# Substitutions in a minibinder against a YtzH-like protein

The binder covered a mostly helical surface of the YtzH-like protein from Scopulibacillus, where a small hydrophobic patch lay among polar and charged side chains, next to a short loop bearing an arginine.

Target sequence: MAFLVLSHQHQMNLIRDIINSHQSDGTARLAEFEQLYRSANSLITQQQANHQLNQTLQSISSYSEQAMNLNTYDGHLQNNKNNFQGWLDTLQ

Starting minibinder, 92 residues: NEVEELIEDVAEVAEEVIEEFNENGEDDEDELFDKVVEKVEERLAELGIDPDSEEYYKVMYGLFRAARRFKDDFTPEAIRATAGWYLRLFFN

Computed backbone of the complex, before any changes:
């Protein structure tokens, strides 16, 4: 059985799209945080990223994990709104 | 043909979840989307599609895009139109 490994860029594009949506819409869903968590940790584990990208991926992983303990997300997005653009710039 | 089968499987899962949601009198679209993603992930696992695979991420990308484009009207038709379009682009 052969599994296709998602390319580094496709995983980053998915993360970028979700973060863009949080920034632009100001709303989020649990499934989005679960996907962010999974994808960020996958990229960290692959050890393909430079130091700055790894720091960004760790921040996104923490941002997502913290949300999984919440009932609503508006305050969490507001607390992190100043981080979104820096993350997006690094995820190029 | 394989892409069309995958698109139909995803739409079929979404339709079943939406029908069950409506039968139960539930009306939280964010909860609906979270359930759709959960059931789609279960179906992908049944098909042997690895969460790190290109196919998996393309399906998730399509779902998240469909949900954001049609956030007030998340339906099986919206899933087919948007997710199907993205899947066909990525597999061509």
């Amino acid at each position: 059985m052969a599994f296709l490994v998602l390319s580094h860029q496709h995983q980053m594009n998915l993360i970028r799209d979700i973060i863009n949506s949080h920034q632009s819409d100001g709303t989020a869903r649990l499934a989005e945080f679960e996907q962010l968590y999974r994808s960020a940790n996958s990229l960290i584990t692959q050890q393909q990223a430079n130091h700055q990208l790894n720091q960004t991926l760790q921040s996104i992983s923490s941002y997502s994990e913290q949300a999984m303990n919440l009932n609503t997300y508006d305050g969490h997005l507001q607390n992190n709104k100043n981080n979104f653009q820096g993350w997006l710039d690094t995820l190029q | 043909n394989e892409v069309e089968e995958l698109i139909e499987d995803v739409a079929e899962v979404a339709e079943e979840v939406i029908e069950e949601f409506n039968e139960n009198g539930e009306d939280d679209e964010d909860e609906l989307f979270d359930k759709v993603v959960e059931k789609v992930e279960e179906r992908l696992a049944e098909l042997g599609i690895d969460p790190d695979s290109e196919e998996y991420y393309k399906v998730m990308y399509g779902l998240f895009r469909a949900a954001r484009r049609f956030k007030d009207d998340f339906t099986p038709e919206a899933i087919r139109a948007t997710a199907g379009w993205y899947l066909r682009l990525f597999f061509n």

All structures were computed, and every statement about binding came from a prediction rather than a measurement. Each round altered the reference, meaning the best design so far, and was compared with it. Substituted residues always belonged to the binder.

## 1. Positions 56 and 68

The first round put leucine in place of Tyr56 and glutamine in place of Arg68, both in helix 3. Tyr56 only grazed the target, whereas Arg68 formed salt bridges with target Asp25 and Glu32 and hydrogen bonds with Thr27. Predicted affinity fell. The variant could not be placed reliably, perhaps because glutamine lacked the charge to pair with those acids.

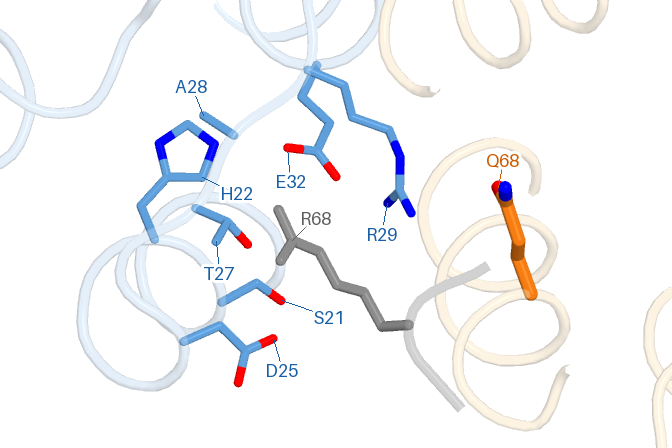
Glutamine (orange) in place of Arg68 (gray), overlaid on the reference pose, with target residues including Asp25, Thr27 and Glu32 in blue. Each close-up shows one of several predicted models, with close polar atoms joined by dashes; the text goes by what most predictions agree on, which may be fewer bonds.

## 2. Position 67

Glutamine was tried in place of Ala67, a helix 3 residue that brushed target Arg29. The substitution was predicted to impair binding. No dependable complex emerged, suggesting little room for a longer side chain.

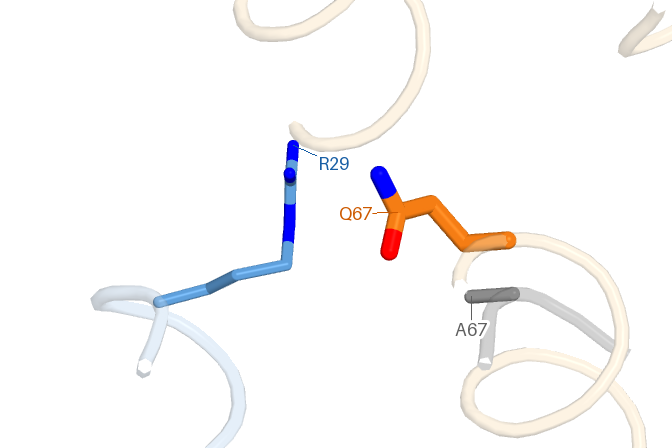
Glutamine in place of Ala67, beside target Arg29.

## 3. Position 57

Glycine went in place of Tyr57, which rested against target Gln11 and Leu14 from helix 3. The variant was expected to be a weaker binder. Its placement was uncertain; glycine probably removed useful packing and may have loosened the helix.

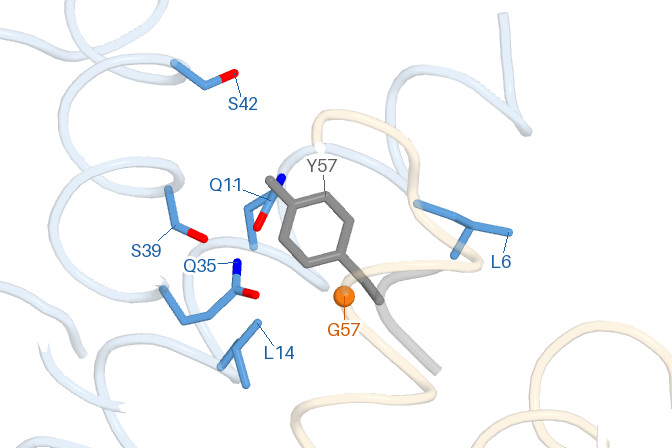
Glycine in place of Tyr57, near target Gln11 and Leu14.

## 4. Positions 41 and 54

This round combined lysine in place of Glu41 (helix 2), which paired with target Arg38, and alanine in place of Glu54 (helix 3), which contacted target His10. Predicted affinity was about the same, and the reference was kept. The salt bridge vanished and both new residues made only faint contact, but binder Pro51 and Lys58 met Arg38 and His10, respectively, possibly compensating.

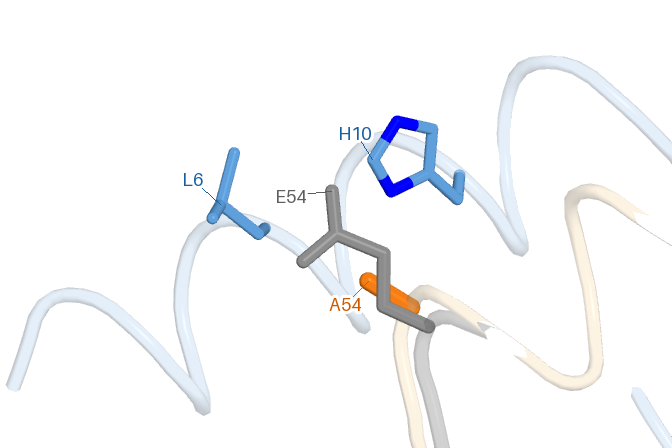
Alanine in place of Glu54, with target Leu6 and His10.

## 5. Positions 52 and 65

Phenylalanine in place of Asp52, a loop residue hydrogen-bonded to target Ser42, accompanied lysine in place of Arg65, the helix 3 partner of target Asp17. The variant was comparable by the score and was not adopted. Phe52 lay against Ser42 and Lys65 kept the salt bridge, so both apparently served as adequate substitutes.

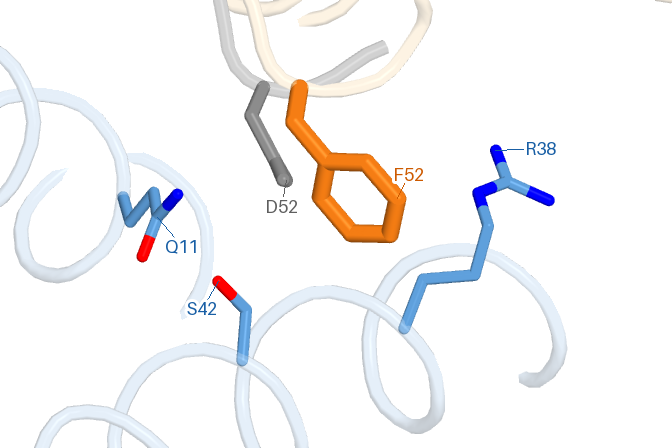
Phenylalanine in place of Asp52, near target Ser42.

## 6. Positions 51 and 54

Lysines were introduced in place of Pro51, a loop residue skimming target Arg38, and Glu54, beside target His10. The pair was predicted to diminish binding. No reliable arrangement was found. Positive charge near Arg38 or loss of proline's rigidity may have contributed.

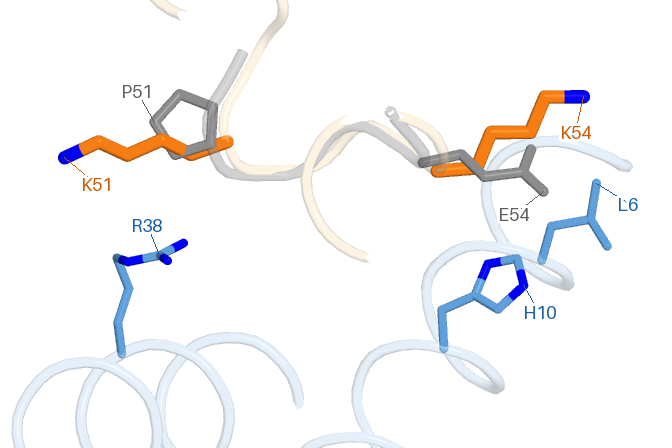
Lysines in place of Pro51 and Glu54, with target His10 and Arg38.

## 7. Positions 54 and 57

Alanine in place of Glu54 and phenylalanine in place of Tyr57 altered the residues touching target His10, Gln11 and Leu14. The result was inferior by the score, with no trustworthy pose. Because Ala54 had been tolerated in round 4, suspicion fell on the missing tyrosine hydroxyl.

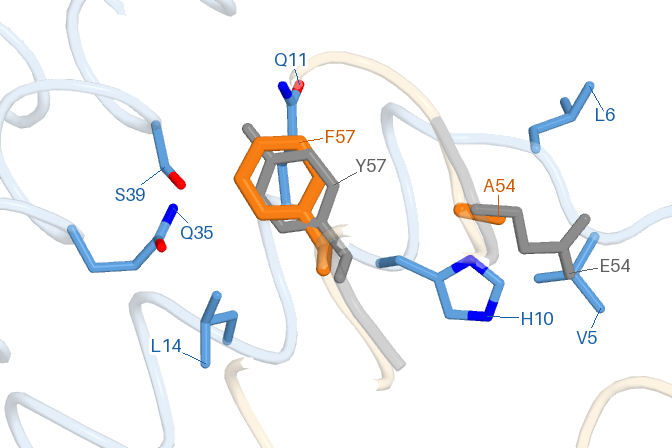
Alanine in place of Glu54 and phenylalanine in place of Tyr57, near target His10, Gln11 and Leu14.

## 8. Positions 60 and 64

Helix 3 received lysine in place of Met60, which grazed target Gln35, and glutamate in place of Phe64, which covered target Leu14, Ile18, Ala31, Glu32 and Gln35. Predicted affinity fell, and the binding geometry was unresolved. Putting charges at the hydrophobic patch was a plausible cause.

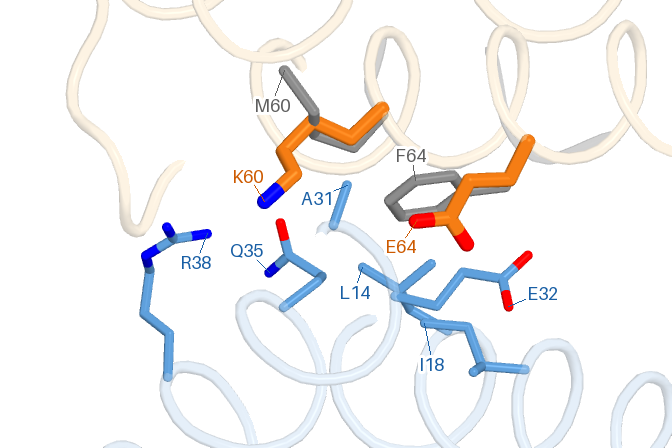
Lysine in place of Met60 and glutamate in place of Phe64, overlaid on the reference pose near target Leu14, Ile18 and Gln35.

## 9. Positions 41 and 71

Glutamine stood in place of Glu41, the partner of target Arg38, and serine in place of Lys71, a loop residue brushing target Arg29. Predicted binding hardly changed, so the reference remained. Gln41 grazed target Gln35 and Ser71 made no lasting contact, again suggesting that the Arg38 salt bridge was dispensable.

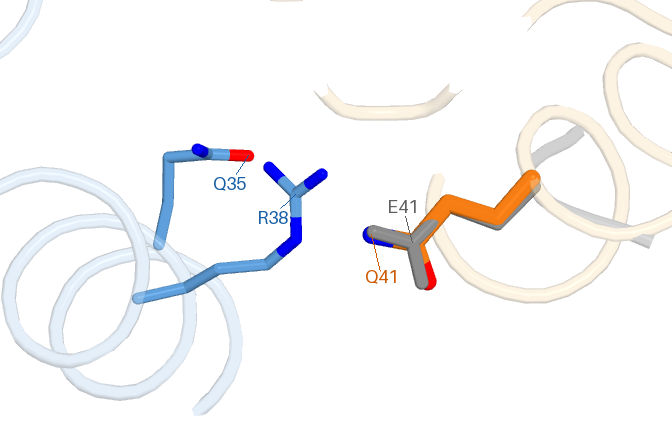
Glutamine in place of Glu41, with target Gln35 and Arg38.

## 10. Positions 61 and 65

Leucine in place of Tyr61, which lay on target Leu14 and Asp17 from helix 3, was paired with lysine in place of Arg65, which bridged to Asp17. Together they were predicted to improve binding, and both entered the reference. Each kept its partners, although binder Asp30 lost packing against target Arg29. Since Lys65 had brought no evident gain in round 5, a better fit of the smaller leucine was the likelier explanation.

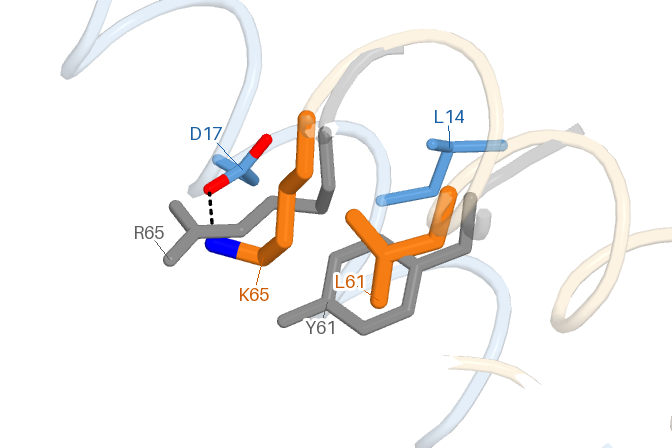
Leucine in place of Tyr61 and lysine in place of Arg65, facing target Leu14 and Asp17.

## 11. Position 33

Tyrosine was put in place of Phe33, a helix 2 residue lying against target Arg29. Predicted affinity rose sharply, and the variant became the reference. Tyr33 touched both Arg29 and target Ala31. Binder Asp30, Asp34 and Lys58 gained packing, while Leu61 and Phe64 lost some. The added hydroxyl probably suited this partly polar surface and shifted how the binder sat.

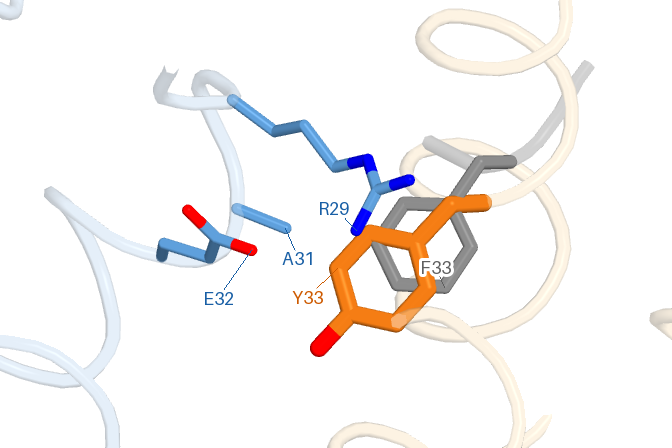
Tyrosine in place of Phe33, beside target Arg29, Ala31 and Glu32.

## 12. Positions 33 and 65

Histidine in place of Tyr33, which contacted target Arg29 and Ala31, came with leucine in place of Lys65, the partner of target Asp17. This design was expected to be a much weaker binder and could not be positioned with confidence. The smaller ring, the lost charge or both could have been responsible.

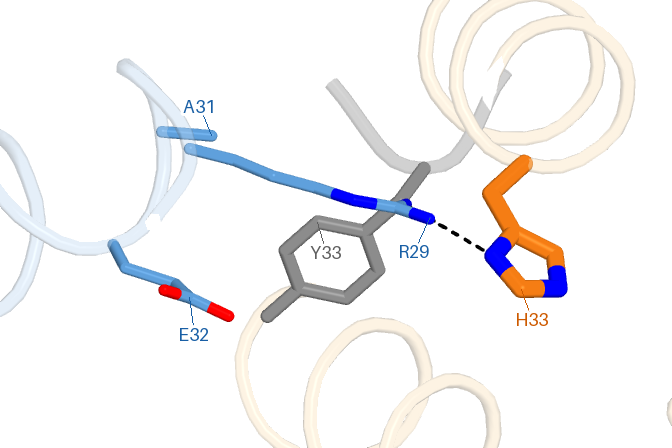
Histidine in place of Tyr33, near target Arg29 and Ala31.

## 13. Positions 36 and 65

This round put isoleucine in place of Val36, a helix 2 residue without steady target contact, and arginine in place of Lys65, opposite target Asp17. The variant was superior by the score and became the reference. Ile36 made no steady contact either, and Arg65 kept the salt bridge, but binder Glu54 gained packing against target His8 and hydrogen bonds to the backbone of His10 and Gln11. A subtle repositioning was possible, though neither substitution could be credited alone.

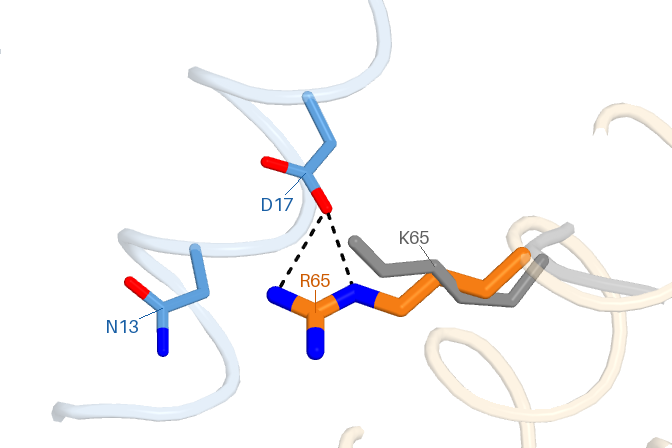
Arginine in place of Lys65, with target Asn13 and Asp17.

## 14. Positions 57 and 65

Phenylalanine in place of Tyr57 was combined with lysine in place of Arg65, the partner of target Asp17. Tyr57 by now touched target His10, Gln11, Leu14 and Ser39 and hydrogen-bonded to Gln11. Predicted affinity fell steeply. Lys65 held the salt bridge, but Phe57 kept only packing against Gln11 and Leu14, and binder Tyr33 and Glu54 lost hydrogen bonds. As in round 7, the hydroxyl was implicated, although lysine may have contributed.

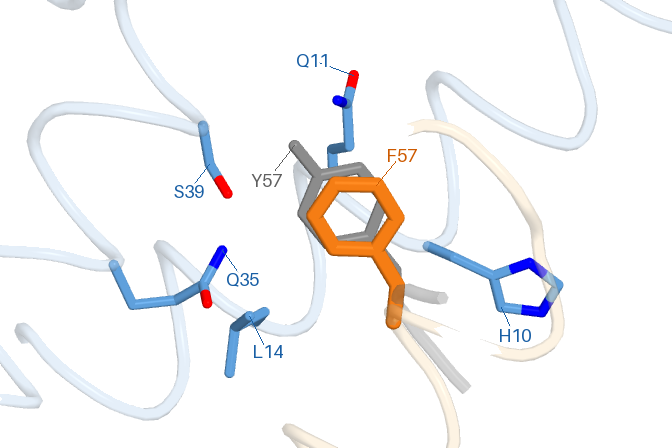
Phenylalanine in place of Tyr57, among target His10, Gln11, Leu14 and Ser39.

## 15. Positions 57 and 58

Phenylalanine again went in place of Tyr57, the hydrogen-bond partner of target Gln11, now with leucine in place of Lys58, which lay against target His10. The pair was predicted to impair binding severely. Phe57 touched target Gln11 and Ser39 without the hydrogen bond, and Leu58 stayed on His10. Binder Tyr33 and Glu54 again lost hydrogen bonds, which new contacts with target Phe3 and Leu6 apparently could not offset.

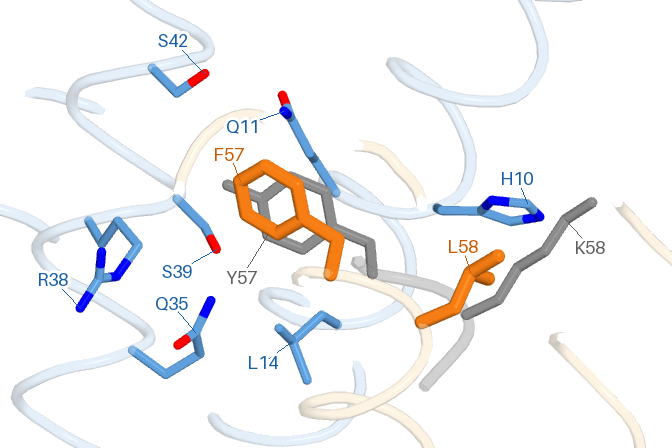
Phenylalanine in place of Tyr57 and leucine in place of Lys58, near target His10, Gln11 and Ser39.

## 16. Positions 41 and 68

Leucine in place of Glu41 and tyrosine in place of Arg68 changed the residues that bridged to target Arg38 and to Asp25 and Glu32, respectively. The design was far inferior by the score. Leu41 had no steady partner, Tyr68 retained only target Ser21, and binder Glu54 lost its backbone hydrogen bonds. Given the earlier tolerance at position 41, losing arginine probably mattered more.

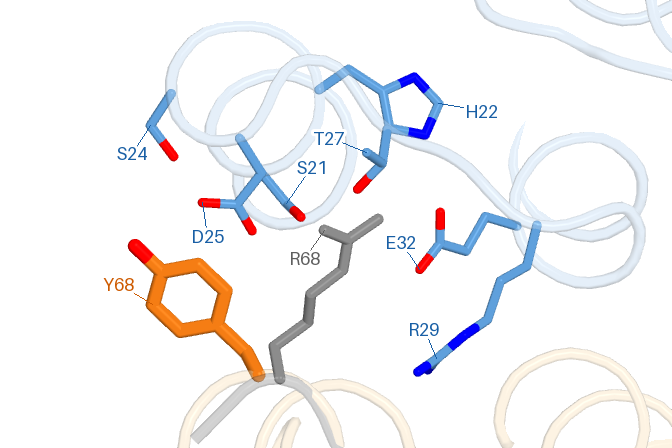
Tyrosine in place of Arg68, with target Ser21, Asp25 and Glu32.

## 17. Positions 54 and 68

Proline was tried in place of Glu54, which hydrogen-bonded to target His10 and Gln11, alongside phenylalanine in place of Arg68, which engaged target Asp25 and Glu32. A far weaker binder was expected. No credible complex was obtained, plausibly because neither side chain could reproduce those polar interactions.

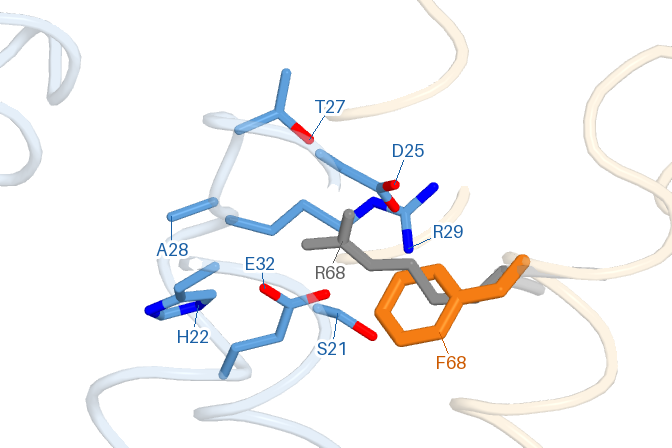
Phenylalanine in place of Arg68, overlaid on the reference pose near target Asp25, Thr27 and Glu32.

## 18. Positions 30 and 34

Helix 2 received serine in place of Asp30, which paired with target Arg29, and tyrosine in place of Asp34, which touched target Leu30 and hydrogen-bonded to the Ala31 backbone. The substitutions were predicted to diminish binding greatly, and the pose was uncertain. Loss of either carboxylate, or crowding by tyrosine, might explain this.

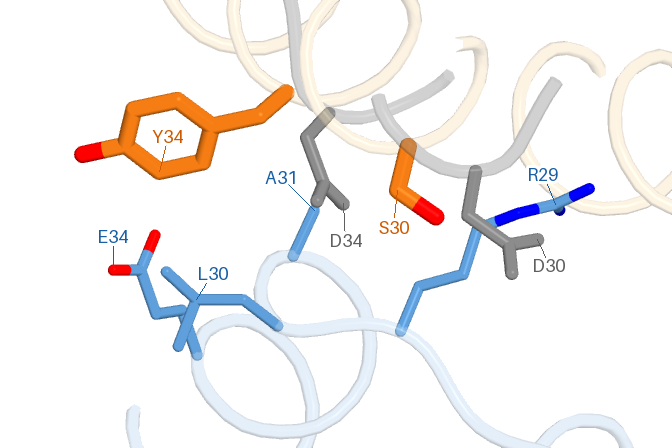
Serine in place of Asp30 and tyrosine in place of Asp34, beside target Arg29, Leu30 and Ala31.

## 19. Position 58

Leucine was tested alone in place of Lys58, the helix 3 neighbour of target His10. Predicted affinity fell by a wide margin. Leu58 still touched His10, but binder Glu54 lost packing against target His8 and His10 and exchanged its backbone hydrogen bond at His10 for one at Ser7. Lysine may have held Glu54 in position, and its loss could also have accounted for round 15.

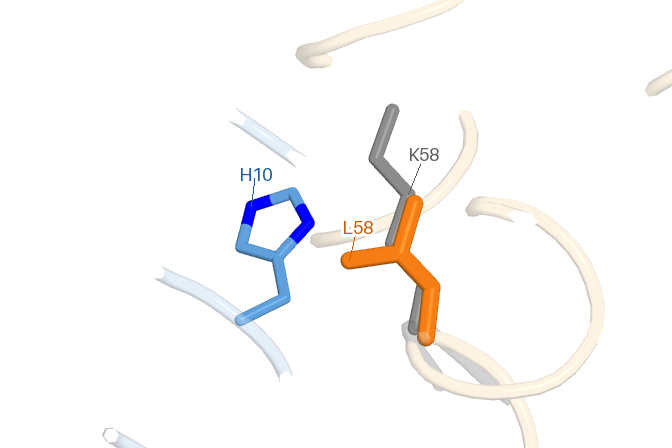
Leucine in place of Lys58, against target His10.

## The best design and the target's preferences

The round 13 design was the best overall and was expected to be a far stronger binder than the start. It carried tyrosine in place of Phe33, isoleucine in place of Val36 and leucine in place of Tyr61, with Arg65 restored.

Final sequence: NEVEELIEDVAEVAEEVIEEFNENGEDDEDELYDKIVEKVEERLAELGIDPDSEEYYKVMLGLFRAARRFKDDFTPEAIRATAGWYLRLFFN

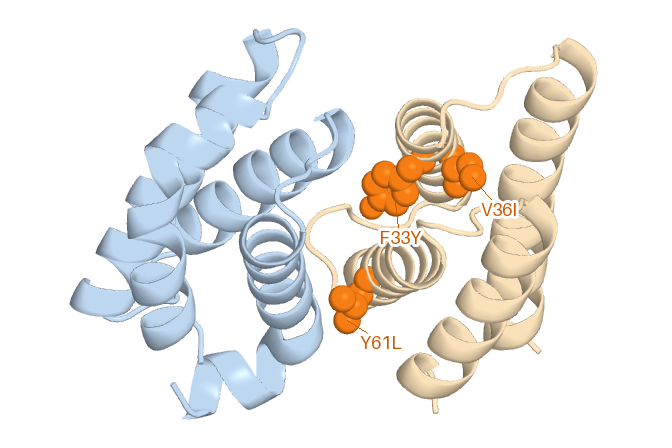
The final complex, with the target pale blue, the binder pale orange and side chains differing from the start as orange spheres.

The predictions favored a compact hydrophobic centre, binder Leu61 and Phe64 over the target's Leu14 and Ile18 patch, surrounded by specific polar contacts. At one end, they favored tyrosine at 57, hydrogen-bonded to target Gln11, with Glu54 and Lys58 at target His10. At the other, they favored arginine at 68 for target Asp25 and Glu32, and aspartates at 30 and 34 for target Arg29 and the Ala31 backbone. Tyrosine at 33, which hydrogen-bonded to target Gln35 in the final model, gave the only gain traced to a single substitution. Position 65 suited a positive side chain facing target Asp17.

Binder positions 41, 52 and 71 appeared permissive, at least in the starting design. The predictions disfavored glutamine at 67, glycine at 57 and leucine at 58. On the less direct evidence of paired substitutions, they also argued against charging the hydrophobic centre, removing the Tyr57 hydroxyl or neutralizing Arg68.